# Tuning a nanobody against a bacterial glyoxalase

The target is a bacterial glyoxalase, or possibly one domain of it. The binding site centres on a helix, with neighbouring strands and loops forming its rim.

Target sequence: MGISESANRPTVTPRIITDDPAGVADFLRRVLGAEGEAVGDRPVELRLGDSLVLVSDGGGVHTTTPAFLLVQVEDTDAAFARAVEAGATAEESPTDMPWGDRRATVRDKWGNTWQLTTSRS

Starting nanobody: QVQLQESGGGLVQAGGSLRLSCKASGIIVSSYLLTWYRQAPGKERELVALITPSGIIVTVDSVKGRFTISRDNVQNTVYLEMNNLKPEDTAVYYCNATTGGGTDNYWGQGTQVTVSS

The predicted pose of the binder on its target:
């Protein structure tokens, strides 16, 4: 099964088309705690909390398509630091937003933008 | 046994300068992600600046141009040079050392910086 058989499959699943699916998957695992392993030539299915992301090379049919994803994390500052250590470029350092969230933004070396947020209710 | 010890904090007038030091023992600072954090009264601890093992430096926007992180591998020490200090920089400053795999995570005890207007 390409998508988890557990309850509550997401209605929307982002797909990242990249020429380095293994690299992107490793970044997601190390920086965001994503879980999932490659199975053959299929898209890599990565679980991020209650959500899924698919990463693949597009199979010669789809062009590279970078993502812009907002990701809820437990500690924005720590996730930002891990992202930079993993080779991402800082685009927005961690800051308190007027609506109460803590937010940072990084761009990985494959062109994907990761907006990291922690809700502070 | 790993220890990180911050020093160099104190009371300074707005516009002044301080240099914080974090001397490490039990680890080699060049092998770690080194981060300065600060915590102001009533606020959460927040990242200020970092330097990676490969030497990539990030400084958060609120202090960019005023604060500079560096390390001295011979002295096994990481520094935070703080210039043009403002009252909002008042906080306890903490040194942190981690590995990318997350197996090591070390904190100092902090040093107080107080900036008077």
């Amino acid at each position: 099964m390409g998508i988890s058989e557990s309850a509550n499959r997401p209605t929307v699943t982002p797909r990242i088309i990249t020429d380095d699916p293994a690299g992107v998957a490793d970044f997601l695992r190390r920086v965001l705690g994503a879980e999932g392993e490659a199975v053959g030539d299929r898209p890599v299915e990565l679980r991020l909390g209650d959500s899924l992301v698919l990463v693949s090379d597009g199979g010669g049919v789809h062009t590279t398509t970078p993502a812009f994803l907002l990701v809820q994390v437990e500690d924005t500052d720590a996730a930002f630091a891990r992202a930079v250590e993993a080779g991402a470029t800082a685009e927005e350092s961690p800051t308190d937003m007027p609506w109460g969230d803590r937010r940072a933004t990084v761009r990985d070396k494959w062109g994907n933008t990761w907006q990291l947020t922690t809700s502070r209710s | 046994q790993v220890q990180l010890q911050e020093s160099g904090g104190g009371l300074v007038q707005a516009g002044g300068s301080l240099r914080l030091s974090c001397k490490a023992s039990g680890i080699i600072v060049s092998s770690y992600l080194l981060t300065w954090y600060r915590q102001a009264p009533g606020k959460e601890r927040e990242l200020v600046a970092l330097i990676t093992p490969s030497g990539i430096i990030v400084t958060v926007d609120s202090v960019k141009g005023r604060f500079t992180i560096s390390r001295d591998n011979v002295q096994n020490t990481v520094y935070l040079e703080m210039n043009n200090l403002k009252p909002e920089d008042t906080a306890v400053y903490y040194c942190n050392a981690t590995t990318g795999g997350g197996t090591d995570n070390y904190w100092g005890q902090g040093t107080q910086v107080t900036v008077s207007s």

Numbering runs sequentially along each chain, with no antibody scheme. The target helix presents Asp77, Phe80, Ala81, Val84 and Glu85 to the nanobody's framework and binding loops (CDRs). All structures and outcomes here come from comparing computer predictions, not from measurements.

Each variant is built on and compared with the template, the best design so far. Substitutions are always in the nanobody, and the residues they touch belong to the target.

## CDR1 and CDR2 along the helix

What do Leu50 to Glu and Thr52 to Lys do together? In CDR2, Leu50 rests on target Ala81, while Thr52 grazes Val84 and Glu85.

Result: The variant is a far poorer predicted binder, with no reliable placement on the target. Burying two charges against a largely nonpolar patch is probably costly.

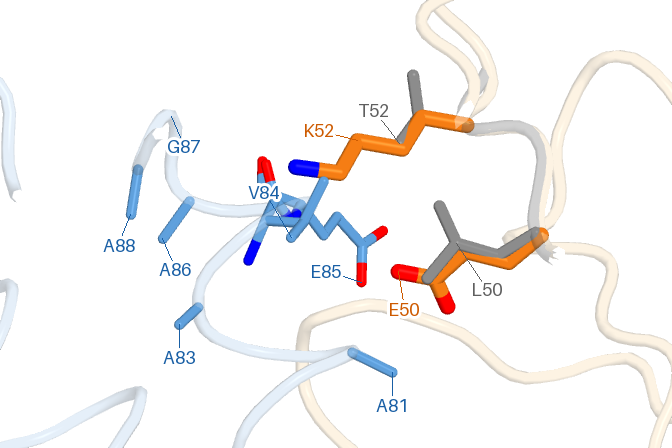
Leu50 to Glu and Thr52 to Lys, overlaid on the template pose near Ala81, Val84 and Glu85, with old side chains gray, new ones orange and target residues blue. Throughout, dashed lines are the polar contacts of just the one model drawn; some don't hold up in repeat predictions, and the text doesn't count them.

How about Ser31 to Thr with Pro53 to Ala? Ser31 in CDR1 has no lasting contact, and Pro53 in CDR2 brushes target Glu85.

Result: The pair is predicted to boost binding and becomes the template. Ala53 forms a backbone hydrogen bond to Glu85, plausibly using the amide hydrogen that proline lacks. Nanobody Thr52 settles against Val84 and Glu85, while Gly100 loses its backbone bond to Glu85. Thr31 makes no steady contact, though its contribution cannot be separated out.

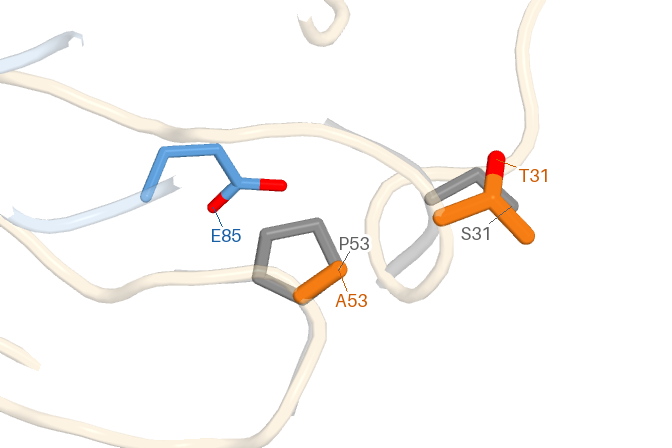
Pro53 to Ala and Ser31 to Thr, with target Glu85.

What follows from Leu33 to Gly plus Leu50 to Ile? Leu33 in CDR1 lies against target Ala81 and Glu85, and Leu50 shares Ala81.

Result: This is predicted to be very damaging, and the model finds no convincing pose. Removing one leucine and reshaping the other may leave Ala81 poorly covered.

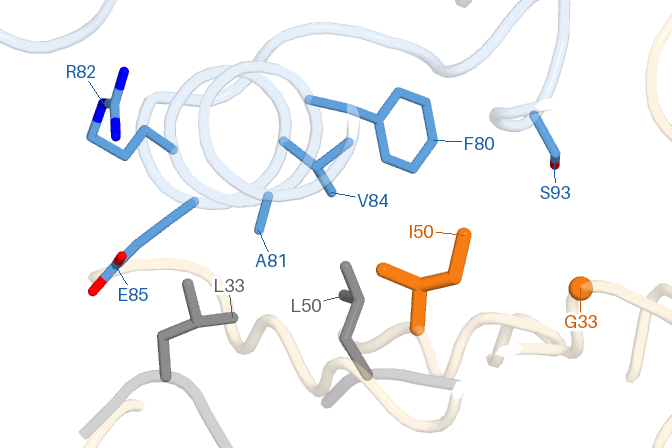
Leu33 to Gly and Leu50 to Ile, near target Phe80, Ala81 and Glu85.

And Leu33 to Arg with Ala53 to Glu? Both old residues meet target Glu85, Leu33 by packing and Ala53 through its backbone.

Result: The complex is predicted to be strongly destabilized, and its arrangement is uncertain. Arginine may crowd Ala81, and the new glutamate may repel Glu85.

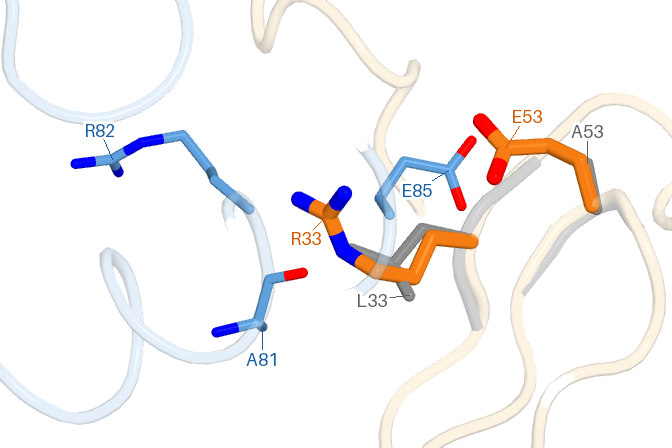
Leu33 to Arg and Ala53 to Glu, overlaid on the template pose by target Ala81 and Glu85.

## Position 33 and the CDR3 edge

How does Leu33 to Ile fare alongside Gly101 to Ser? Leu33 covers target Ala81 and Glu85, while Gly101 in CDR3 skims Arg30.

Result: Predicted binding diminishes sharply. Ile33 keeps both partners, and Ser101 grazes Arg82. Nanobody Tyr37 and Thr52 gain hydrogen bonds to Asp77 and Glu85, but Glu46 loses its salt bridge to Arg102 and Leu47 leaves Asp77 for Pro94. The new bonds apparently do not compensate.

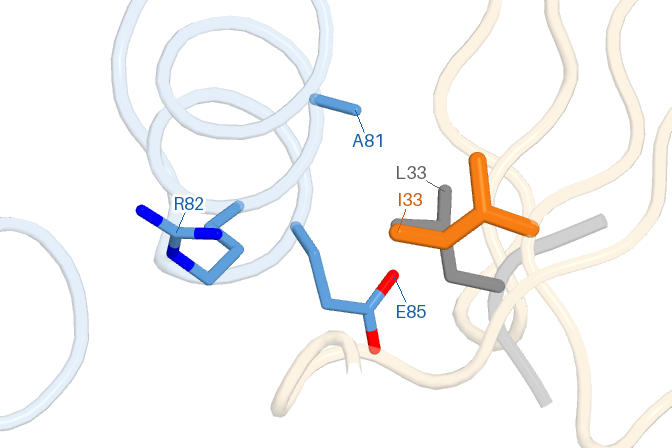
Leu33 to Ile, with target Ala81, Arg82 and Glu85.

What about Leu33 to Tyr and Gly101 to Glu, at the same contacts with target Ala81, Glu85 and Arg30?

Result: The pair is predicted to be very harmful, leaving no dependable pose. Glutamate could in principle pair with Arg30, but tyrosine may be too bulky against the helix.

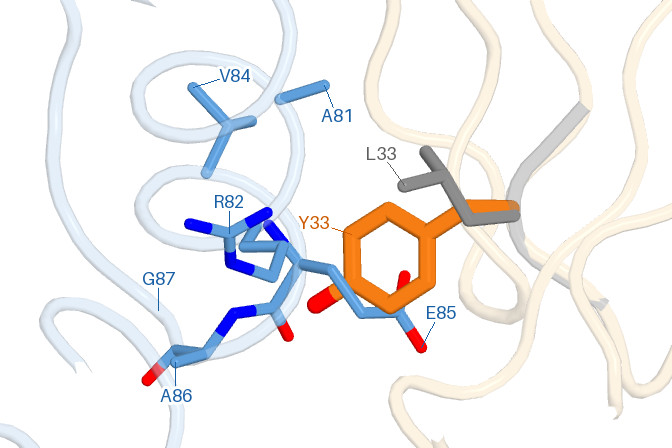
Leu33 to Tyr, overlaid on the template pose near target Ala81 and Glu85.

What does Leu33 to Ile do alone, where leucine meets target Ala81 and Glu85?

Result: It makes a much poorer predicted binder. Ile33 touches the same residues, and only the backbone bond from nanobody Asp61 to target Ser93 disappears, so the contacts explain little. The two side chains are equal in size and both nonpolar, which suggests that shape matters: isoleucine branches closer to the backbone.

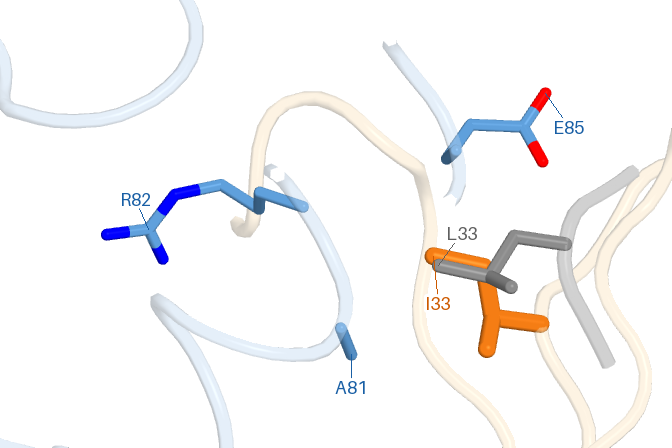
Leu33 to Ile alone, beside target Ala81, Arg82 and Glu85.

And Gly101 to Thr alone, where glycine only just reaches target Arg30?

Result: The substitution is predicted to be advantageous and joins the template. Thr101 packs against Arg30, probably supplying contact surface that glycine cannot. The Asp61 bond to target Ser93 disappears here too, so it seems dispensable.

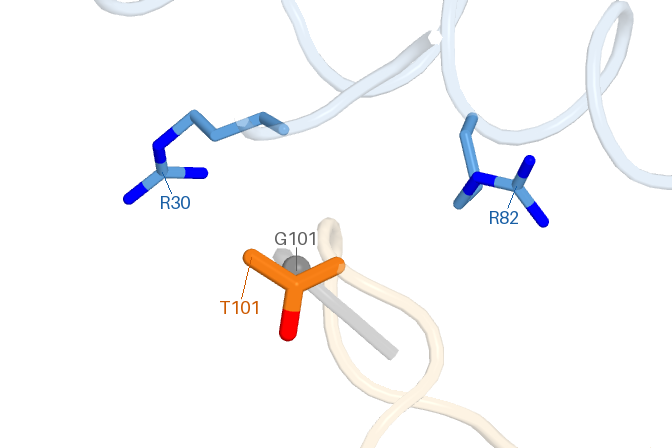
Gly101 to Thr, with target Arg30 and Arg82.

## Around Val84, Glu85 and Arg30

What happens with Thr52 to Val and Gly100 to Ser? Thr52 sits against target Val84 and Glu85, and Gly100 in CDR3 lightly touches Arg30, Arg82 and Glu85.

Result: The changes are predicted to diminish binding greatly, and no clear pose emerges. Valine removes a hydroxyl beside a charged residue, while serine adds a side chain where room may be scarce. Either could be responsible.

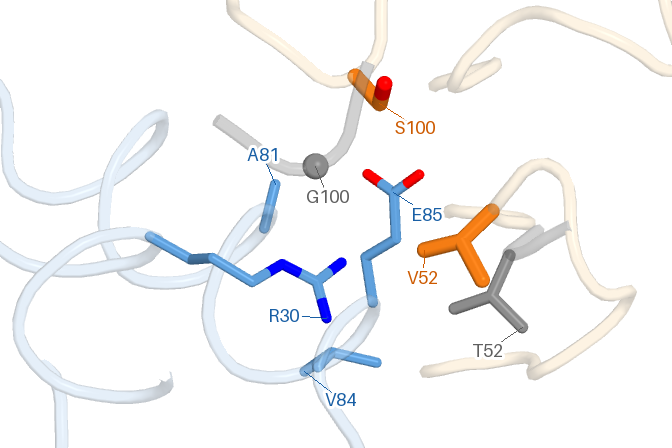
Thr52 to Val and Gly100 to Ser, near target Arg30, Val84 and Glu85.

How do Leu33 to Lys and Ala53 to Gly compare with the template? Leu33 contacts target Ala81 and Glu85, and Ala53's backbone bonds to Glu85.

Result: The variant is a far poorer predicted binder that the model cannot place reliably. Lysine may cover Ala81 badly despite the nearby negative charge, and glycine may loosen CDR2.

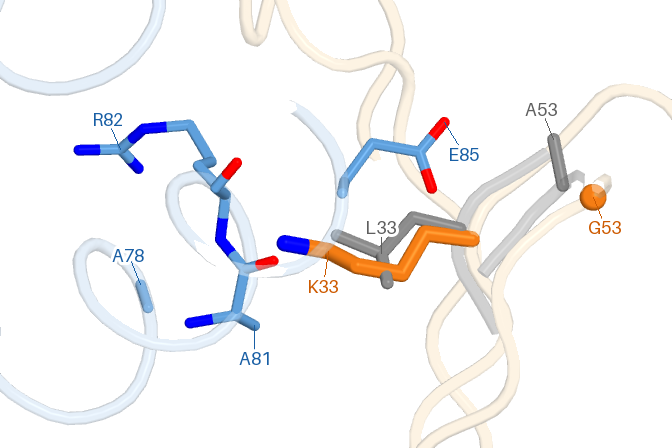
Leu33 to Lys and Ala53 to Gly, overlaid on the template pose by target Ala81 and Glu85.

What comes of Thr52 to Ile with Thr101 to Gln? The first threonine lies on target Val84 and Glu85, the second on Arg30.

Result: Together they are predicted to be highly damaging. The nanobody docks differently, with Ile52 on Asp77 and Phe80 and Gln101 brushing Glu92. The larger side chains may not fit the original arrangement.

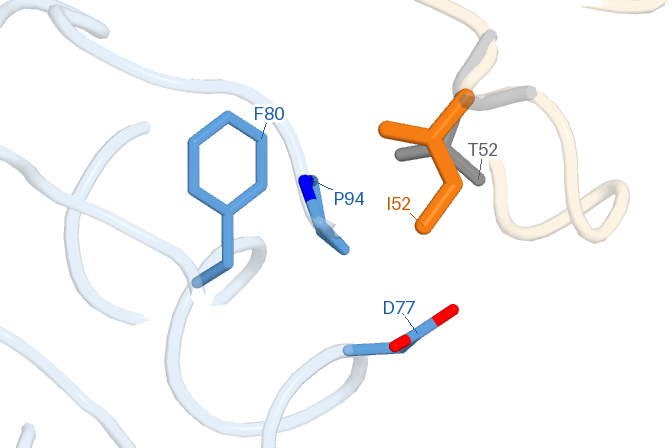
Thr52 to Ile near target Asp77, Phe80 and Pro94, with the template overlaid on the new pose.

What about Leu33 to Tyr plus Gly100 to Arg? Leu33 leans on target Ala81 and Glu85, while Gly100 skirts Arg30, Arg82 and Glu85.

Result: These are predicted to destabilize the complex severely, with no trustworthy pose. Both add bulk, and Arg100 would bring positive charge near two target arginines.

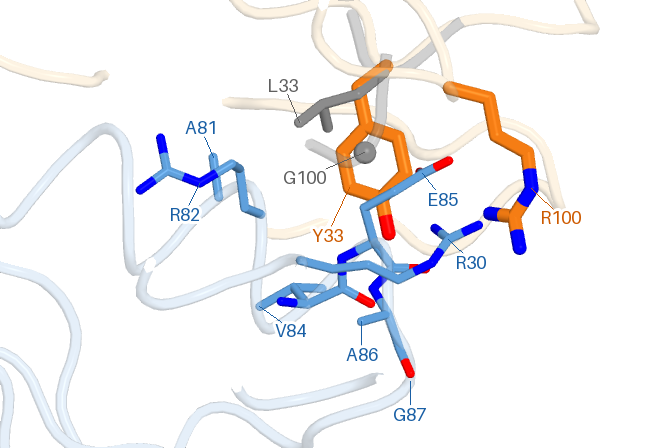
Leu33 to Tyr and Gly100 to Arg, overlaid on the template pose near target Arg30, Ala81 and Arg82.

And Leu33 to Phe with Ile56 to Leu? Leu33 meets target Ala81 and Glu85, whereas Ile56 in CDR2 hardly reaches Val84.

Result: Predicted binding falls steeply, and the placement is uncertain. An oversized ring at 33 is a plausible cause, although Leu56 may contribute.

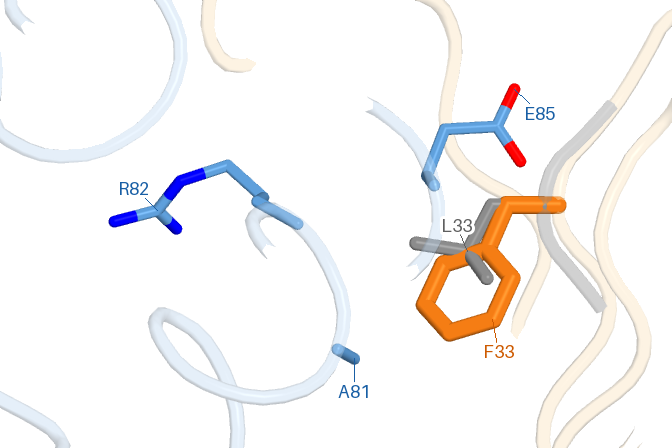
Leu33 to Phe, overlaid on the template pose by target Ala81, Arg82 and Glu85.

How does CDR3 respond to Gly100 to Thr and Thr101 to Asp? Gly100 grazes target Arg30, Arg82 and Glu85, and Thr101 rests on Arg30.

Result: The pair is predicted to be very harmful, yielding no settled pose. Any attraction between aspartate and Arg30 may be outweighed by crowding at 100 or lost packing at 101.

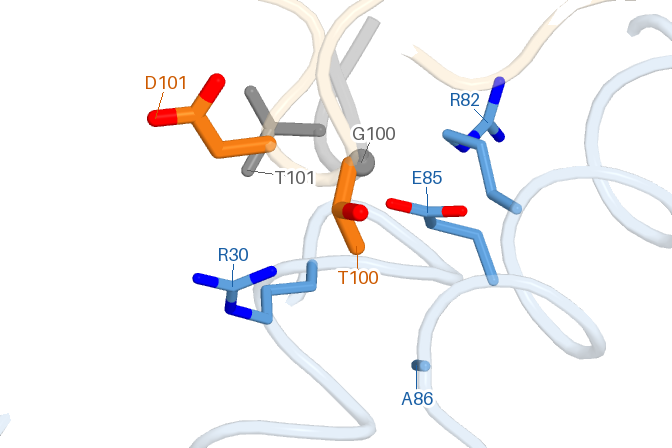
Gly100 to Thr and Thr101 to Asp, overlaid on the template pose near target Arg30, Arg82 and Glu85.

## The nonpolar patch and its borders

What do Val58 to Gly and Thr101 to Ala do? Val58 in CDR2 nestles among target Phe80, Val84 and Ala90, while Thr101 contacts Arg30.

Result: They give a much poorer predicted binder in a different pose. Gly58 only brushes Ala81 and Glu85, and Ala101 grazes Glu91 and Glu92. Trimming both side chains probably removes packing that holds the nanobody in position.

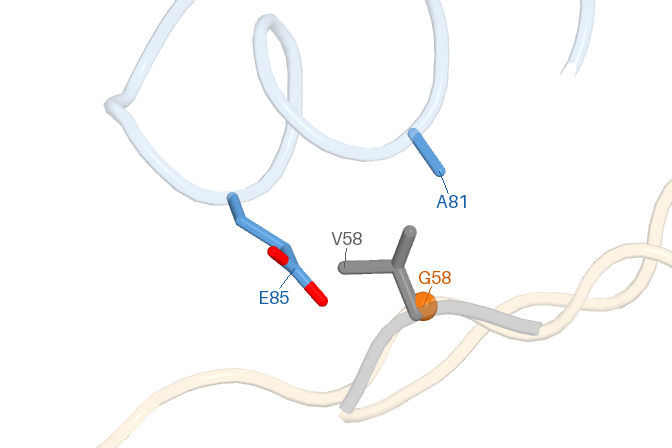
Val58 to Gly near target Ala81 and Glu85, with the template overlaid on the new pose.

What of Leu33 to Tyr combined with Thr52 to Val? Both old residues touch target Glu85, with Leu33 also on Ala81 and Thr52 on Val84.

Result: The combination is predicted to be strongly destabilizing. Both positions keep their partners and Tyr33 adds Arg82, but the pose shifts. Nanobody Tyr37 gains a hydrogen bond to Asp77, while Leu47 loses Asp77, Glu46 loses Arg102, and Glu44 approaches the like-charged Asp96. The ring may push the framework out of register.

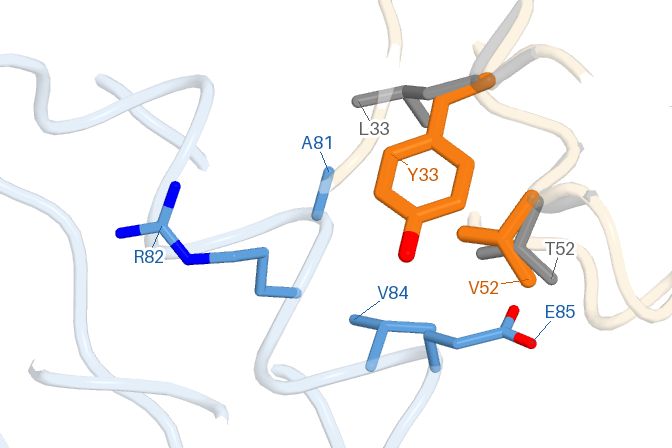
Leu33 to Tyr and Thr52 to Val near target Ala81, Arg82, Val84 and Glu85, with the template overlaid on the new pose.

And Leu33 to Val with Thr52 to Lys, at those same contacts with target Ala81, Val84 and Glu85?

Result: This is predicted to be severely damaging, and the model cannot settle on a pose. Valine shares isoleucine's early branch, and lysine may be too long for the space by Val84.

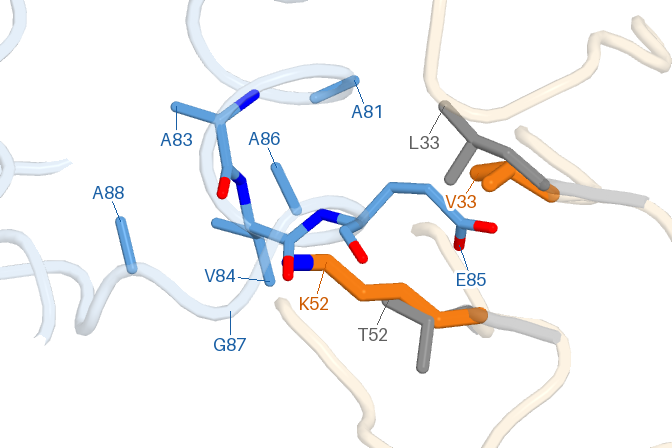
Leu33 to Val and Thr52 to Lys, overlaid on the template pose by target Ala81, Val84 and Glu85.

What does Gly100 to Thr do by itself, where glycine skims target Arg30, Arg82 and Glu85?

Result: It is predicted to diminish binding drastically, with no credible pose. Glycine's small size or backbone freedom therefore seems important, which would also fit the serine and arginine variants.

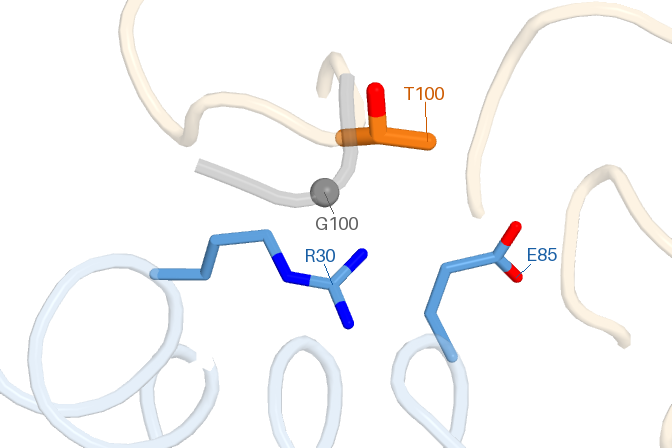
Gly100 to Thr, with target Arg30 and Glu85.

How about Ala53 to Thr and Asn105 to Thr? Ala53 bonds to target Glu85 through its backbone, and Asn105 in CDR3 has no persistent contact.

Result: The variant is a better predicted binder and becomes the template. Thr53 keeps the backbone bond and adds both packing and a side-chain hydrogen bond to Glu85. Nanobody Leu47 gains Phe80 and Pro94, and Gly100 forms a backbone bond to Arg30. Thr105 stays out of steady contact, so Thr53's hydroxyl is the likelier explanation, though neither substitution is tested alone.

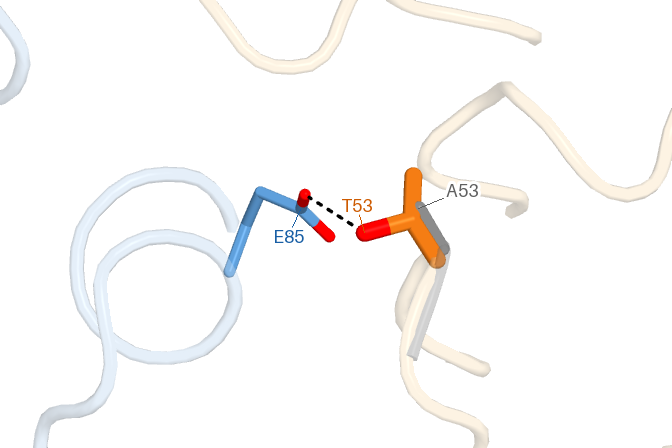
Ala53 to Thr, with target Glu85.

## What this target wants

The best design carries Ser31 to Thr, Pro53 to Thr, Gly101 to Thr and Asn105 to Thr. It is a far better predicted binder than the starting nanobody, with a confidently modelled interface.

Final sequence: QVQLQESGGGLVQAGGSLRLSCKASGIIVSTYLLTWYRQAPGKERELVALITTSGIIVTVDSVKGRFTISRDNVQNTVYLEMNNLKPEDTAVYYCNATTGTGTDTYWGQGTQVTVSS

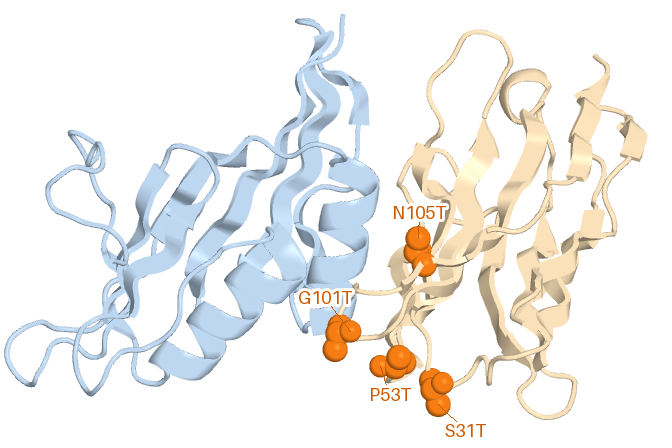
The final complex, with the target pale blue, the nanobody pale orange and side chains that differ from the start as orange spheres.

The predictions favor closely fitted nonpolar side chains over target Phe80, Ala81 and Val84, supplied by nanobody Leu33, Leu47, Leu50 and Val58. The evidence is clearest at 33, where even isoleucine fares badly. Positions 50 and 58 change only in pairs, so their preferences are less certain.

At the polar border, they favor small, neutral residues: threonines at 52 and 53 beside target Glu85, glycine at 100, and threonine at 101 near Arg30. Every improved design also keeps the framework's Glu46 salt bridge to target Arg102 and Leu47 backbone bond to Asp77.

The predictions argue against rings or charges at 33, long or charged side chains in CDR2 against the helix, and added bulk at 100. A nearby opposite charge is not, on this evidence, reason enough to introduce a charged residue.